An arginine on one of the target's helices stands amid a mostly greasy patch, offering a positive charge and hydrogen-bond donors to whatever settles against it. The target is an ABM domain-containing protein from Alphaproteobacteria, possibly a single domain of it, and the binder is a nanobody of 113 residues. Nothing here was measured: the structures are computer models, and every effect on binding is a computed judgment of the modelled interface.

Target sequence: MEASNVVRFRVKAGHEDEFIRLHEDARTEEWPGLRSAYLVRTGERTFCFVGEWDSMEALASGRPAMIAELDRFRGILEDLGGGLGVTDPVSGEIVLRLRSRAGQDMRAMA

Starting nanobody: QVQLVESGGGLVQPGRSLRLSCAASGYTISRAFTAWYRQAPGKQRELVASINGDGSTYYADSVKGRFTISRDNGKNTVYLQMNSLKPEDTAVYYCNVPGKDYWGQGTQVTVSS

Structure prediction before any mutation:
Amino acid sequence: MEASNVVRFRVKAGHEDEFIRLHEDARTEEWPGLRSAYLVRTGERTFCFVGEWDSMEALASGRPAMIAELDRFRGILEDLGGGLGVTDPVSGEIVLRLRSRAGQDMRAMA
Amino acid sequence: QVQLVESGGGLVQPGRSLRLSCAASGYTISRAFTAWYRQAPGKQRELVASINGDGSTYYADSVKGRFTISRDNGKNTVYLQMNSLKPEDTAVYYCNVPGKDYWGQGTQVTVSS
Repeated sequence: MEASNVVRFRVKAGHEDEFIRLHEDARTEEWPGLRSAYLVRTGERTFCFVGEWDSMEALASGRPAMIAELDRFRGILEDLGGGLGVTDPVSGEIVLRLRSRAGQDMRAMA
Repeated sequence: QVQLVESGGGLVQPGRSLRLSCAASGYTISRAFTAWYRQAPGKQRELVASINGDGSTYYADSVKGRFTISRDNGKNTVYLQMNSLKPEDTAVYYCNVPGKDYWGQGTQVTVSS
């Protein structure tokens, strides 16, 4: 069963472009079982990483690499408060894939 | 906040057994994916074993047949039973769950004669 992980961040003022570049420089295409990943801007200094994985085991196998990358940039993150530290991670199995219009073919002469 | 405490490591001779414990608080492990990792000196941390919410398990090839992961919901604890220990199993062992993106202190396992 496929899996997803989501991590919320708040970046220190002035480090937003650096944060984006550090994610861009991470060689995530080399992470086995990662199906897709994106970095979403959710506010001026807030972002959300979203990854999709082949399985929970693939996600688990990738966690050392993910945490090692995080360790490289914890210094430009703000504490989120409430005992969270600098990240707010969640993950789990994808239990339902909702319908979308993705992959709909368009015929030129139709 | 999720808290995971690893314990049960030690110094043992080759061929002996140890049972590691991962005691959870602030998190209910009864249907949770939980995994054991290890890091030998100079090596990257690697996945050793995992147990899914439905009880299905995974083992790295290097430990398959010797290690067993299990869950005790009454104690909110995940175990790693390590049999037929080898010097190559020497490492710090860590447990982790998907909602935790930092490592704890771990528990040292040293297999030496």

Numbering runs sequentially along each chain and follows no antibody scheme. The arginine is the target's Arg63, and at the start it hydrogen-bonded to the binder's CDR3 through Asn96 and the backbone of Pro98 and Lys100. In the same loop, Asp101 reached the target's Leu70, Arg74, Thr87 and Pro89. The binder's Phe33 in CDR1 and framework residues Tyr37, Arg45, Leu47 and Trp103 covered the helical surface from Met56 to Ile67. In CDR2, Asn52 and Tyr58 met the target's Glu93 and Glu57, respectively. All changes below were made in the binder, each on the running best, which began as this design.

The first variant combined Asn96Tyr and Asp101Tyr in CDR3, and predicted affinity fell sharply. Asn96 had hydrogen-bonded to the target's Arg63, and Asp101 to Thr87 and Arg74. With the tyrosines, no reliable binding pose emerged. Two large rings may have crowded a snug polar arrangement, though neither can be blamed alone.

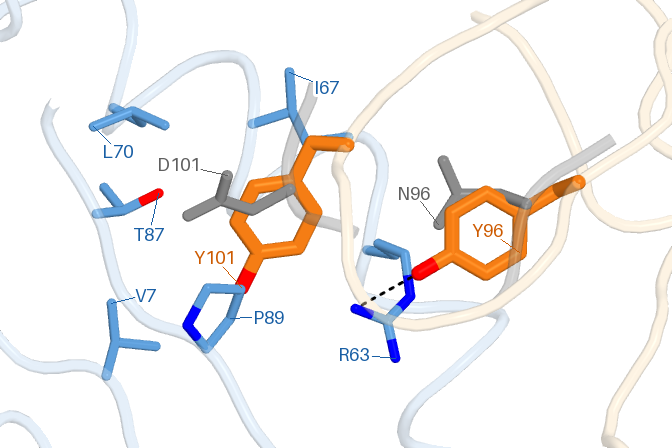
Asn96Tyr and Asp101Tyr near the target's Arg63, Leu70, Thr87 and Pro89, with old side chains in gray, new ones in orange and target residues in blue. In every panel, a dashed line is a polar contact in that particular model; the description keeps to bonds found in a majority of the models.

Thr28Asp and Thr34Val in CDR1, Gly53Pro in CDR2 and Gly99Asp in CDR3 were together expected to hurt badly. Of the original residues, only Gly99 so much as grazed the target, at Pro89, yet the variant could not be placed with confidence. The old contacts do not explain this. Glycine permits backbone angles that other residues resist, so altered loop shape is one possibility.

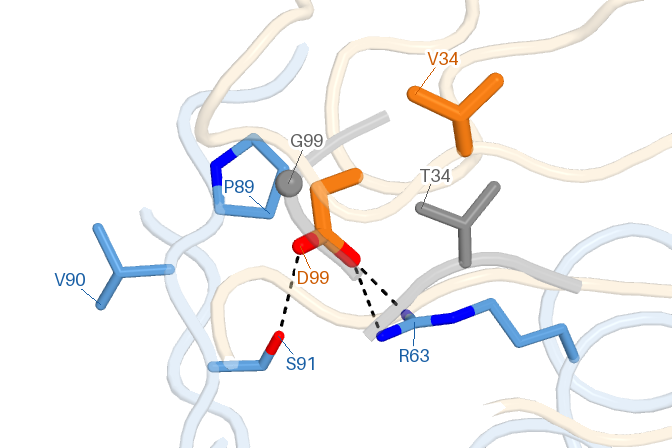
Gly99Asp and Thr34Val, shown with the target's Arg63, Pro89, Val90 and Ser91.

With Phe33Tyr, Asn52Lys, Val97Tyr and Gly99Met, predicted affinity stayed about level. Tyr33 lay against the target's Met56 and Ala60 just as phenylalanine had, and position 97 still only brushed Arg63. Lys52 replaced a hydrogen bond to Glu93 with salt bridges to both Glu57 and Glu93, while Met99 reached Val90. New contacts need not add up to a gain, and the starting design remained the running best.

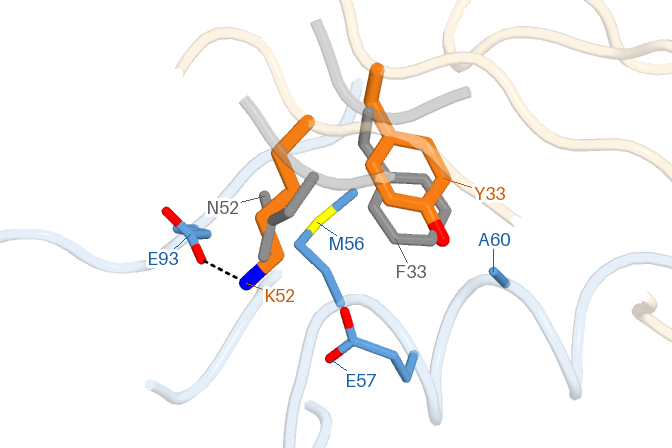
Phe33Tyr and Asn52Lys beside the target's Met56, Glu57, Ala60 and Glu93.

Asn52His with Asn96His was predicted to destabilize the complex severely. The asparagines had hydrogen-bonded to the target's Glu93 and Arg63, respectively, and the variant had no trustworthy pose. Histidine can form such bonds too, but its bulkier ring may have presented its donors and acceptors at the wrong distance or angle.

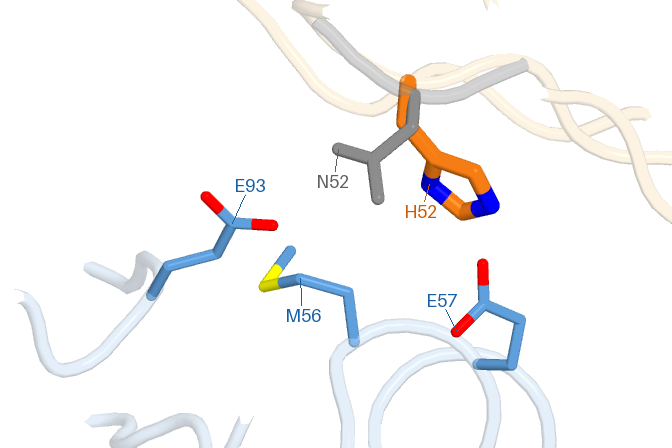
Asn52His, overlaid on the earlier pose, with the target's Met56, Glu57 and Glu93.

Ser50Tyr, a single change in CDR2, increased predicted affinity. Serine had hardly reached the target's Glu57. Tyrosine rested against Met56, Glu57 and Ala60 and hydrogen-bonded to the backbone of Glu57. An alanine leaves room above a helix surface, and the ring probably filled space that serine had left empty. This variant became the running best.

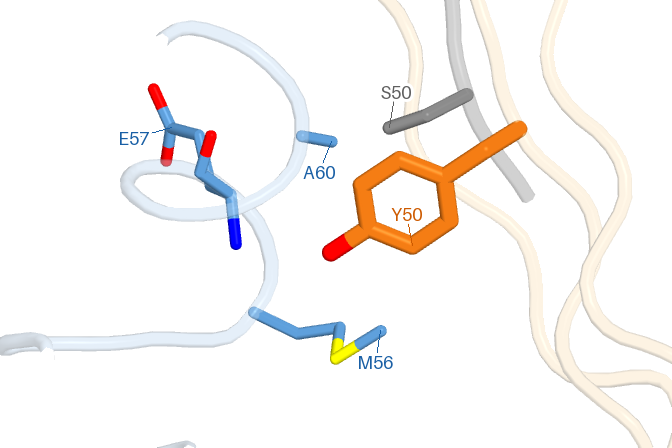
Ser50Tyr next to the target's Met56, Glu57 and Ala60.

Next came Tyr58Glu with Asp101Ser, and predicted affinity decreased. Tyr58 had lain against the target's Glu57 and hydrogen-bonded to it, whereas Glu58 made no lasting contact, plausibly because like charges repel. Ser101 still hydrogen-bonded to Arg74 and Thr87 but gave up the packing on Leu70. The binder's Tyr50 also slipped off Ala60. Either change could have contributed, and both were dropped.

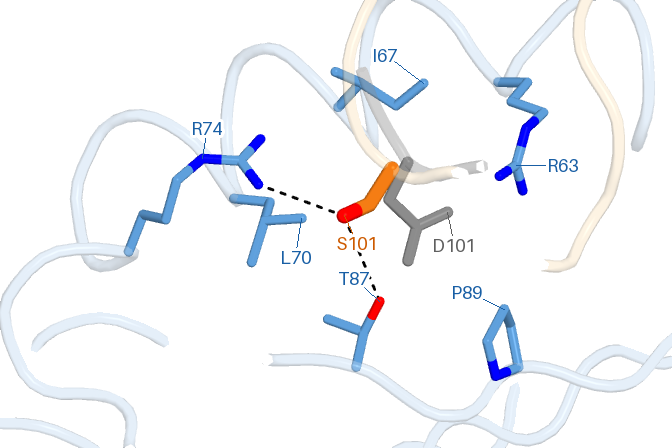
Asp101Ser among the target's Arg63, Ile67, Leu70, Arg74, Thr87 and Pro89.

Tyr50Thr brought a steep fall in predicted affinity. The ring's contacts with the target's Met56, Glu57 and Ala60 gave way to a model with no dependable pose. Threonine is presumably too short to cover that surface. Size cannot be the whole story, however, since the starting design had held a pose with the still smaller serine.

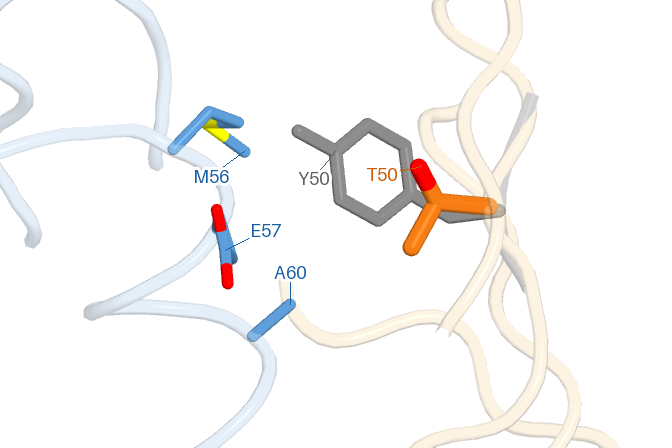
Tyr50Thr, overlaid on the earlier pose, with the target's Met56, Glu57 and Ala60.

Asn52Lys, Tyr58Trp, Pro98Glu and Asp101Leu, made together, were predicted to stabilize the complex. Asn52 had by now only skimmed the target's Met56 and Glu93, and lysine formed a salt bridge with Glu93. Trp58 kept both the packing and the hydrogen bond at Glu57. Leu101 lost the hydrogen bond to Thr87, kept the backbone bond to Arg74, and spread across Val7, Ile67, Leu70, Thr87 and Pro89, a largely nonpolar patch suited to leucine.

There were costs as well. Glu98 merely brushed Ser91, the bonds to Arg63 from binder positions 96, 98 and 100 disappeared, and Tyr50 lost its bond to the Glu57 backbone. The salt bridge and wider packing may have outweighed these losses, but no one change can take the credit. All four were carried into the new running best.

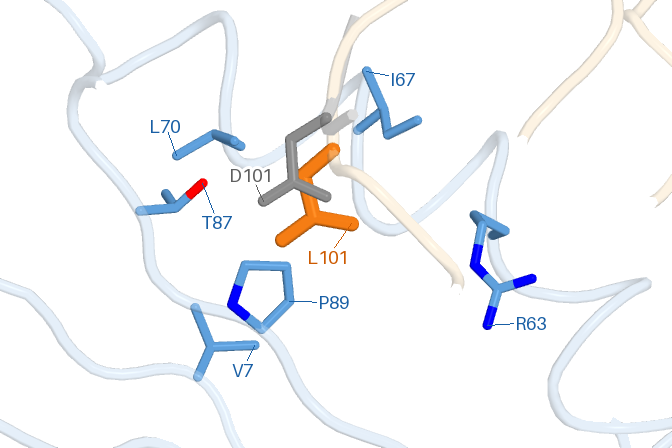
Asp101Leu among the target's Val7, Arg63, Ile67, Leu70, Thr87 and Pro89.

Tyr50Phe left predicted affinity essentially unchanged. Phenylalanine covered the target's Glu57 and Ala60, as tyrosine did, and also touched Met56. Removing just the hydroxyl is a clean test, and it suggested that the ring was the useful part in this setting. The running best kept Tyr50.

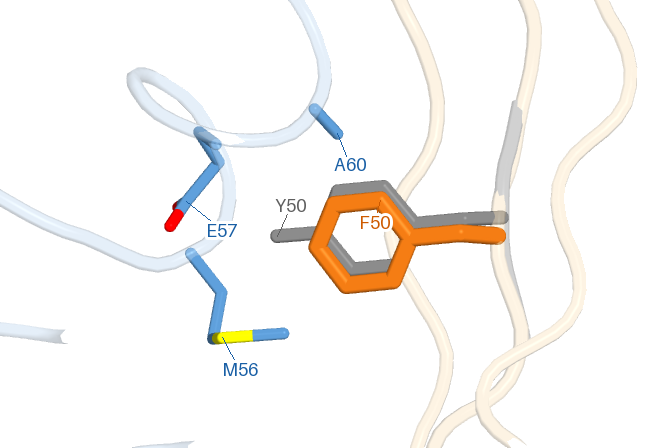
Tyr50Phe against the target's Met56, Glu57 and Ala60.

Reverting position 58 with Trp58Tyr was expected neither to help nor to hurt. Both aromatic residues leaned on the target's Glu57 and hydrogen-bonded to it, as either an indole NH or a phenol hydroxyl can. Tryptophan was therefore unlikely to have driven the earlier four-change gain, although it stayed in the running best.

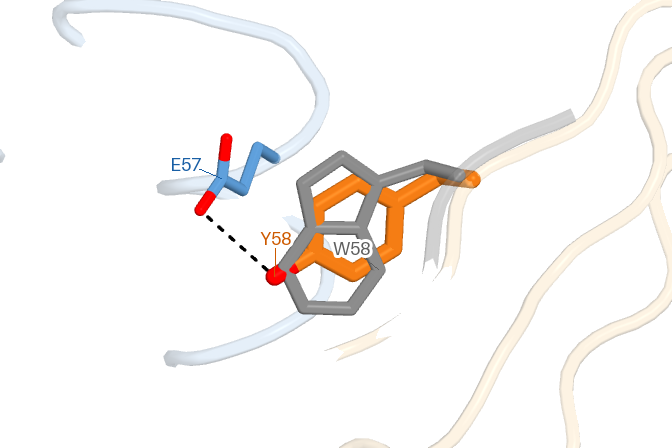
Trp58Tyr beside the target's Glu57.

Predicted affinity fell with Tyr50Val. Where tyrosine had covered the target's Glu57 and Ala60, valine made no consistent contact. Its neighbours adjusted, with the binder's Lys52 gaining a salt bridge to Glu57 and Trp58 losing its hydrogen bond there. Being hydrophobic was apparently not enough without the reach of a ring.

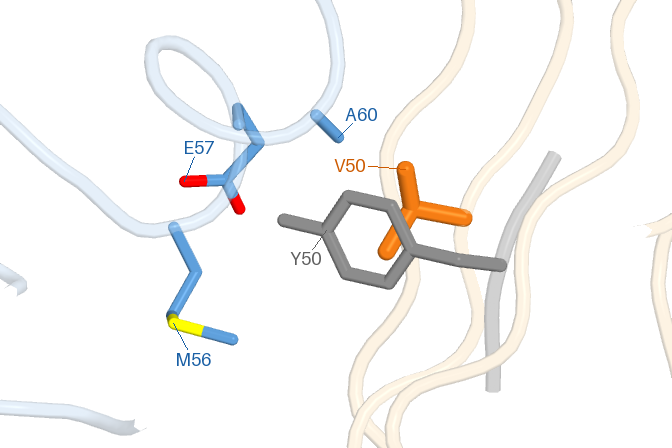
Tyr50Val with the target's Met56, Glu57 and Ala60.

Tyr50Asn was predicted to destabilize the complex greatly. The packing on the target's Glu57 and Ala60 was gone, and no credible pose remained. A short polar amide is probably a poor substitute for a broad, flat face against this helix.

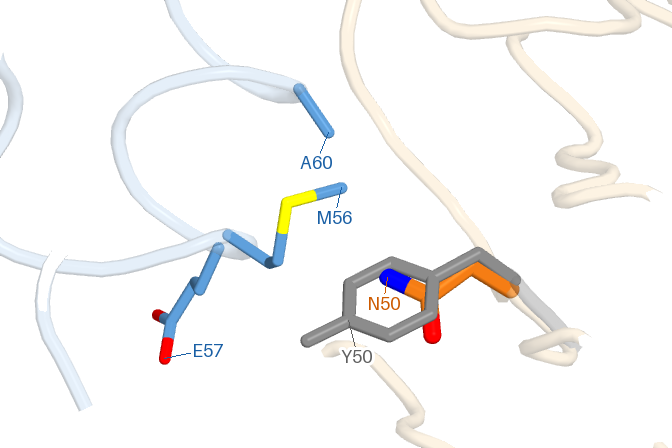
Tyr50Asn, overlaid on the earlier pose, with the target's Met56, Glu57 and Ala60.

Pairing Tyr50Val with Leu101Val lowered predicted affinity. Val50 scarcely reached the target's Ala60, and Glu57 again traded its bond with the binder's Trp58 for a salt bridge with Lys52. Val101 kept Leu70 and the backbone bond to Arg74 but lost Val7, Ile67, Thr87 and Pro89. Since Tyr50Val alone had already been unfavorable, the cost of shortening residue 101 is uncertain.

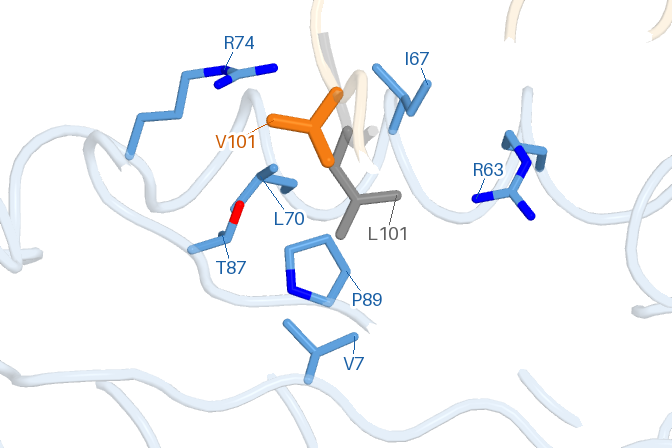
Leu101Val among the target's Val7, Ile67, Leu70, Arg74, Thr87 and Pro89.

Glu98Arg and Gly99Leu in CDR3 were expected to hurt a great deal. Glu98 had only grazed the target's Ser91, and Gly99 its Arg63 and Pro89, but the variant found no convincing pose. A new positive charge near Arg63 may have been repelled, or the branched leucine may have fitted badly. The pair cannot separate these explanations.

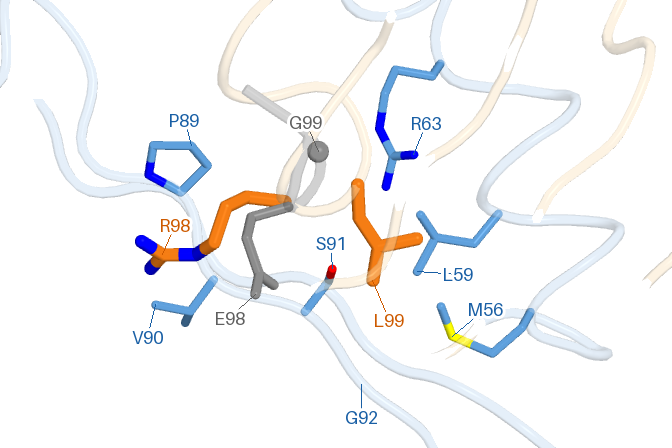
Glu98Arg and Gly99Leu, overlaid on the earlier pose, with the target's Met56, Leu59, Arg63, Pro89 and Ser91.

With Gly99Phe and Leu101Asp, predicted affinity rose. Where glycine had made only glancing contact, phenylalanine nestled against the target's Met56, Leu59, Arg63 and Ser91, and its backbone hydrogen-bonded to Arg63. Asp101 surrendered leucine's contacts with Val7 and Ile67 but kept Leu70, Pro89 and the backbone bond to Arg74. It also regained the hydrogen bond to Thr87 and formed a salt bridge with Arg63, while the binder's Lys100 recovered its backbone bond to that arginine.

The pair seems to have served both sides of arginine's chemistry, with a ring for packing and a carboxylate for the charge. Their separate shares are unknown, and both entered the running best.

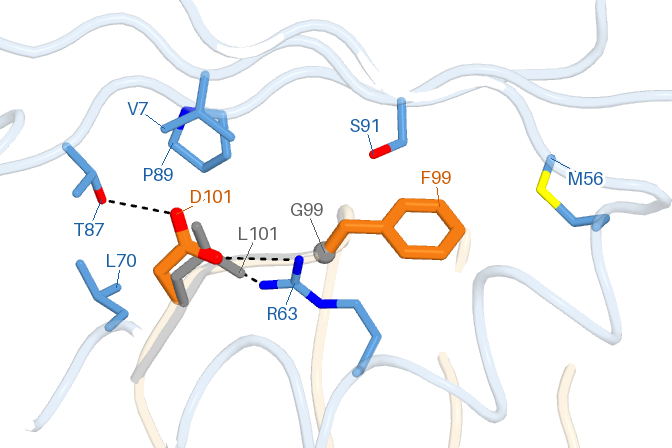
Gly99Phe and Leu101Asp around the target's Met56, Arg63, Leu70, Thr87, Pro89 and Ser91.

Lys52Asp together with Asp101Gln decreased predicted affinity drastically. Asp52 lost the salt bridge to the target's Glu93 and found no stable partner, as might be expected of an acid facing an acid. Neutral Gln101 kept Leu70 and the backbone bond to Arg74 but lost Arg63, Thr87 and Pro89. The backbone bonds from the binder's Phe99 and Lys100 to Arg63 vanished too, as did Tyr50's packing on Glu57. Breaking both charge pairs at once probably loosened the wider interface.

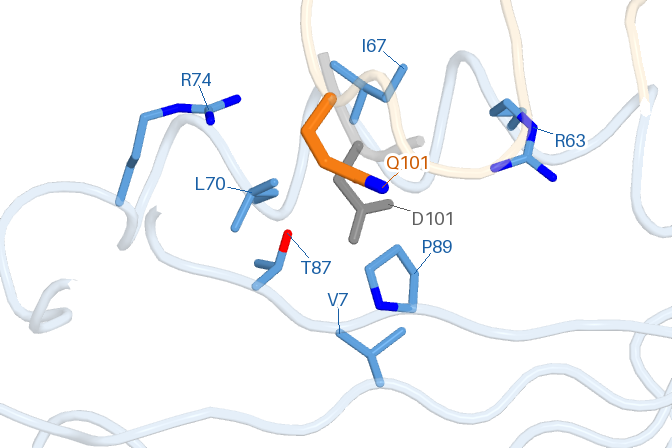
Asp101Gln among the target's Arg63, Leu70, Arg74, Thr87 and Pro89.

The best design overall was thus the variant made with Gly99Phe and Leu101Asp. It differed from the start by Ser50Tyr, Asn52Lys, Tyr58Trp, Pro98Glu and Gly99Phe, with position 101 back at aspartate. Its predicted affinity was far higher than the starting design's, though its modelled interface was only moderately certain.

Final nanobody: QVQLVESGGGLVQPGRSLRLSCAASGYTISRAFTAWYRQAPGKQRELVAYIKGDGSTWYADSVKGRFTISRDNGKNTVYLQMNSLKPEDTAVYYCNVEFKDYWGQGTQVTVSS

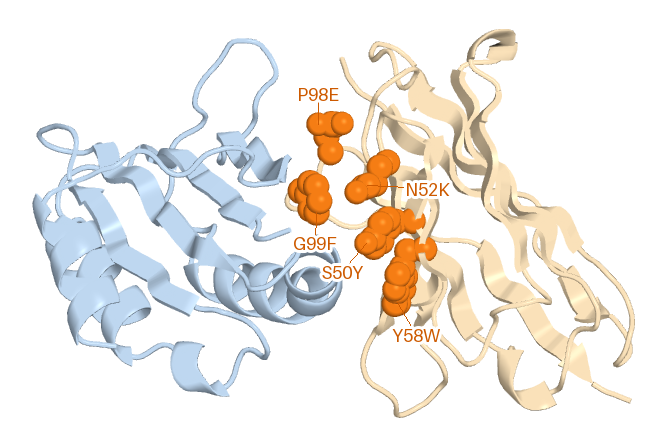
The whole final complex, with the target in pale blue, the binder in pale orange and side chains that differ from the start as orange spheres.

Against this target, the predictions favor an aromatic ring at binder position 50, over the target's Glu57 and Ala60. This was the best-isolated preference: tyrosine and phenylalanine were interchangeable, while serine, valine, threonine and asparagine all fared worse. Position 58 accepted either tyrosine or tryptophan against Glu57. On evidence from combined changes, the predictions also favor lysine at 52 facing Glu93, and phenylalanine at 99 with aspartate at 101 around Arg63. Leucine at 101 offered a nonpolar alternative while 99 was glycine. Beneath these, the binder's Phe33, Tyr37, Arg45, Leu47 and Trp103 covered the helical surface in both the starting and final models.

The predictions argue against small residues at 50 and, more tentatively because they were only tried in combination, against acids at 52 or 58 near the target's glutamates, rings at 96, and arginine at 98 near the target's own Arg63.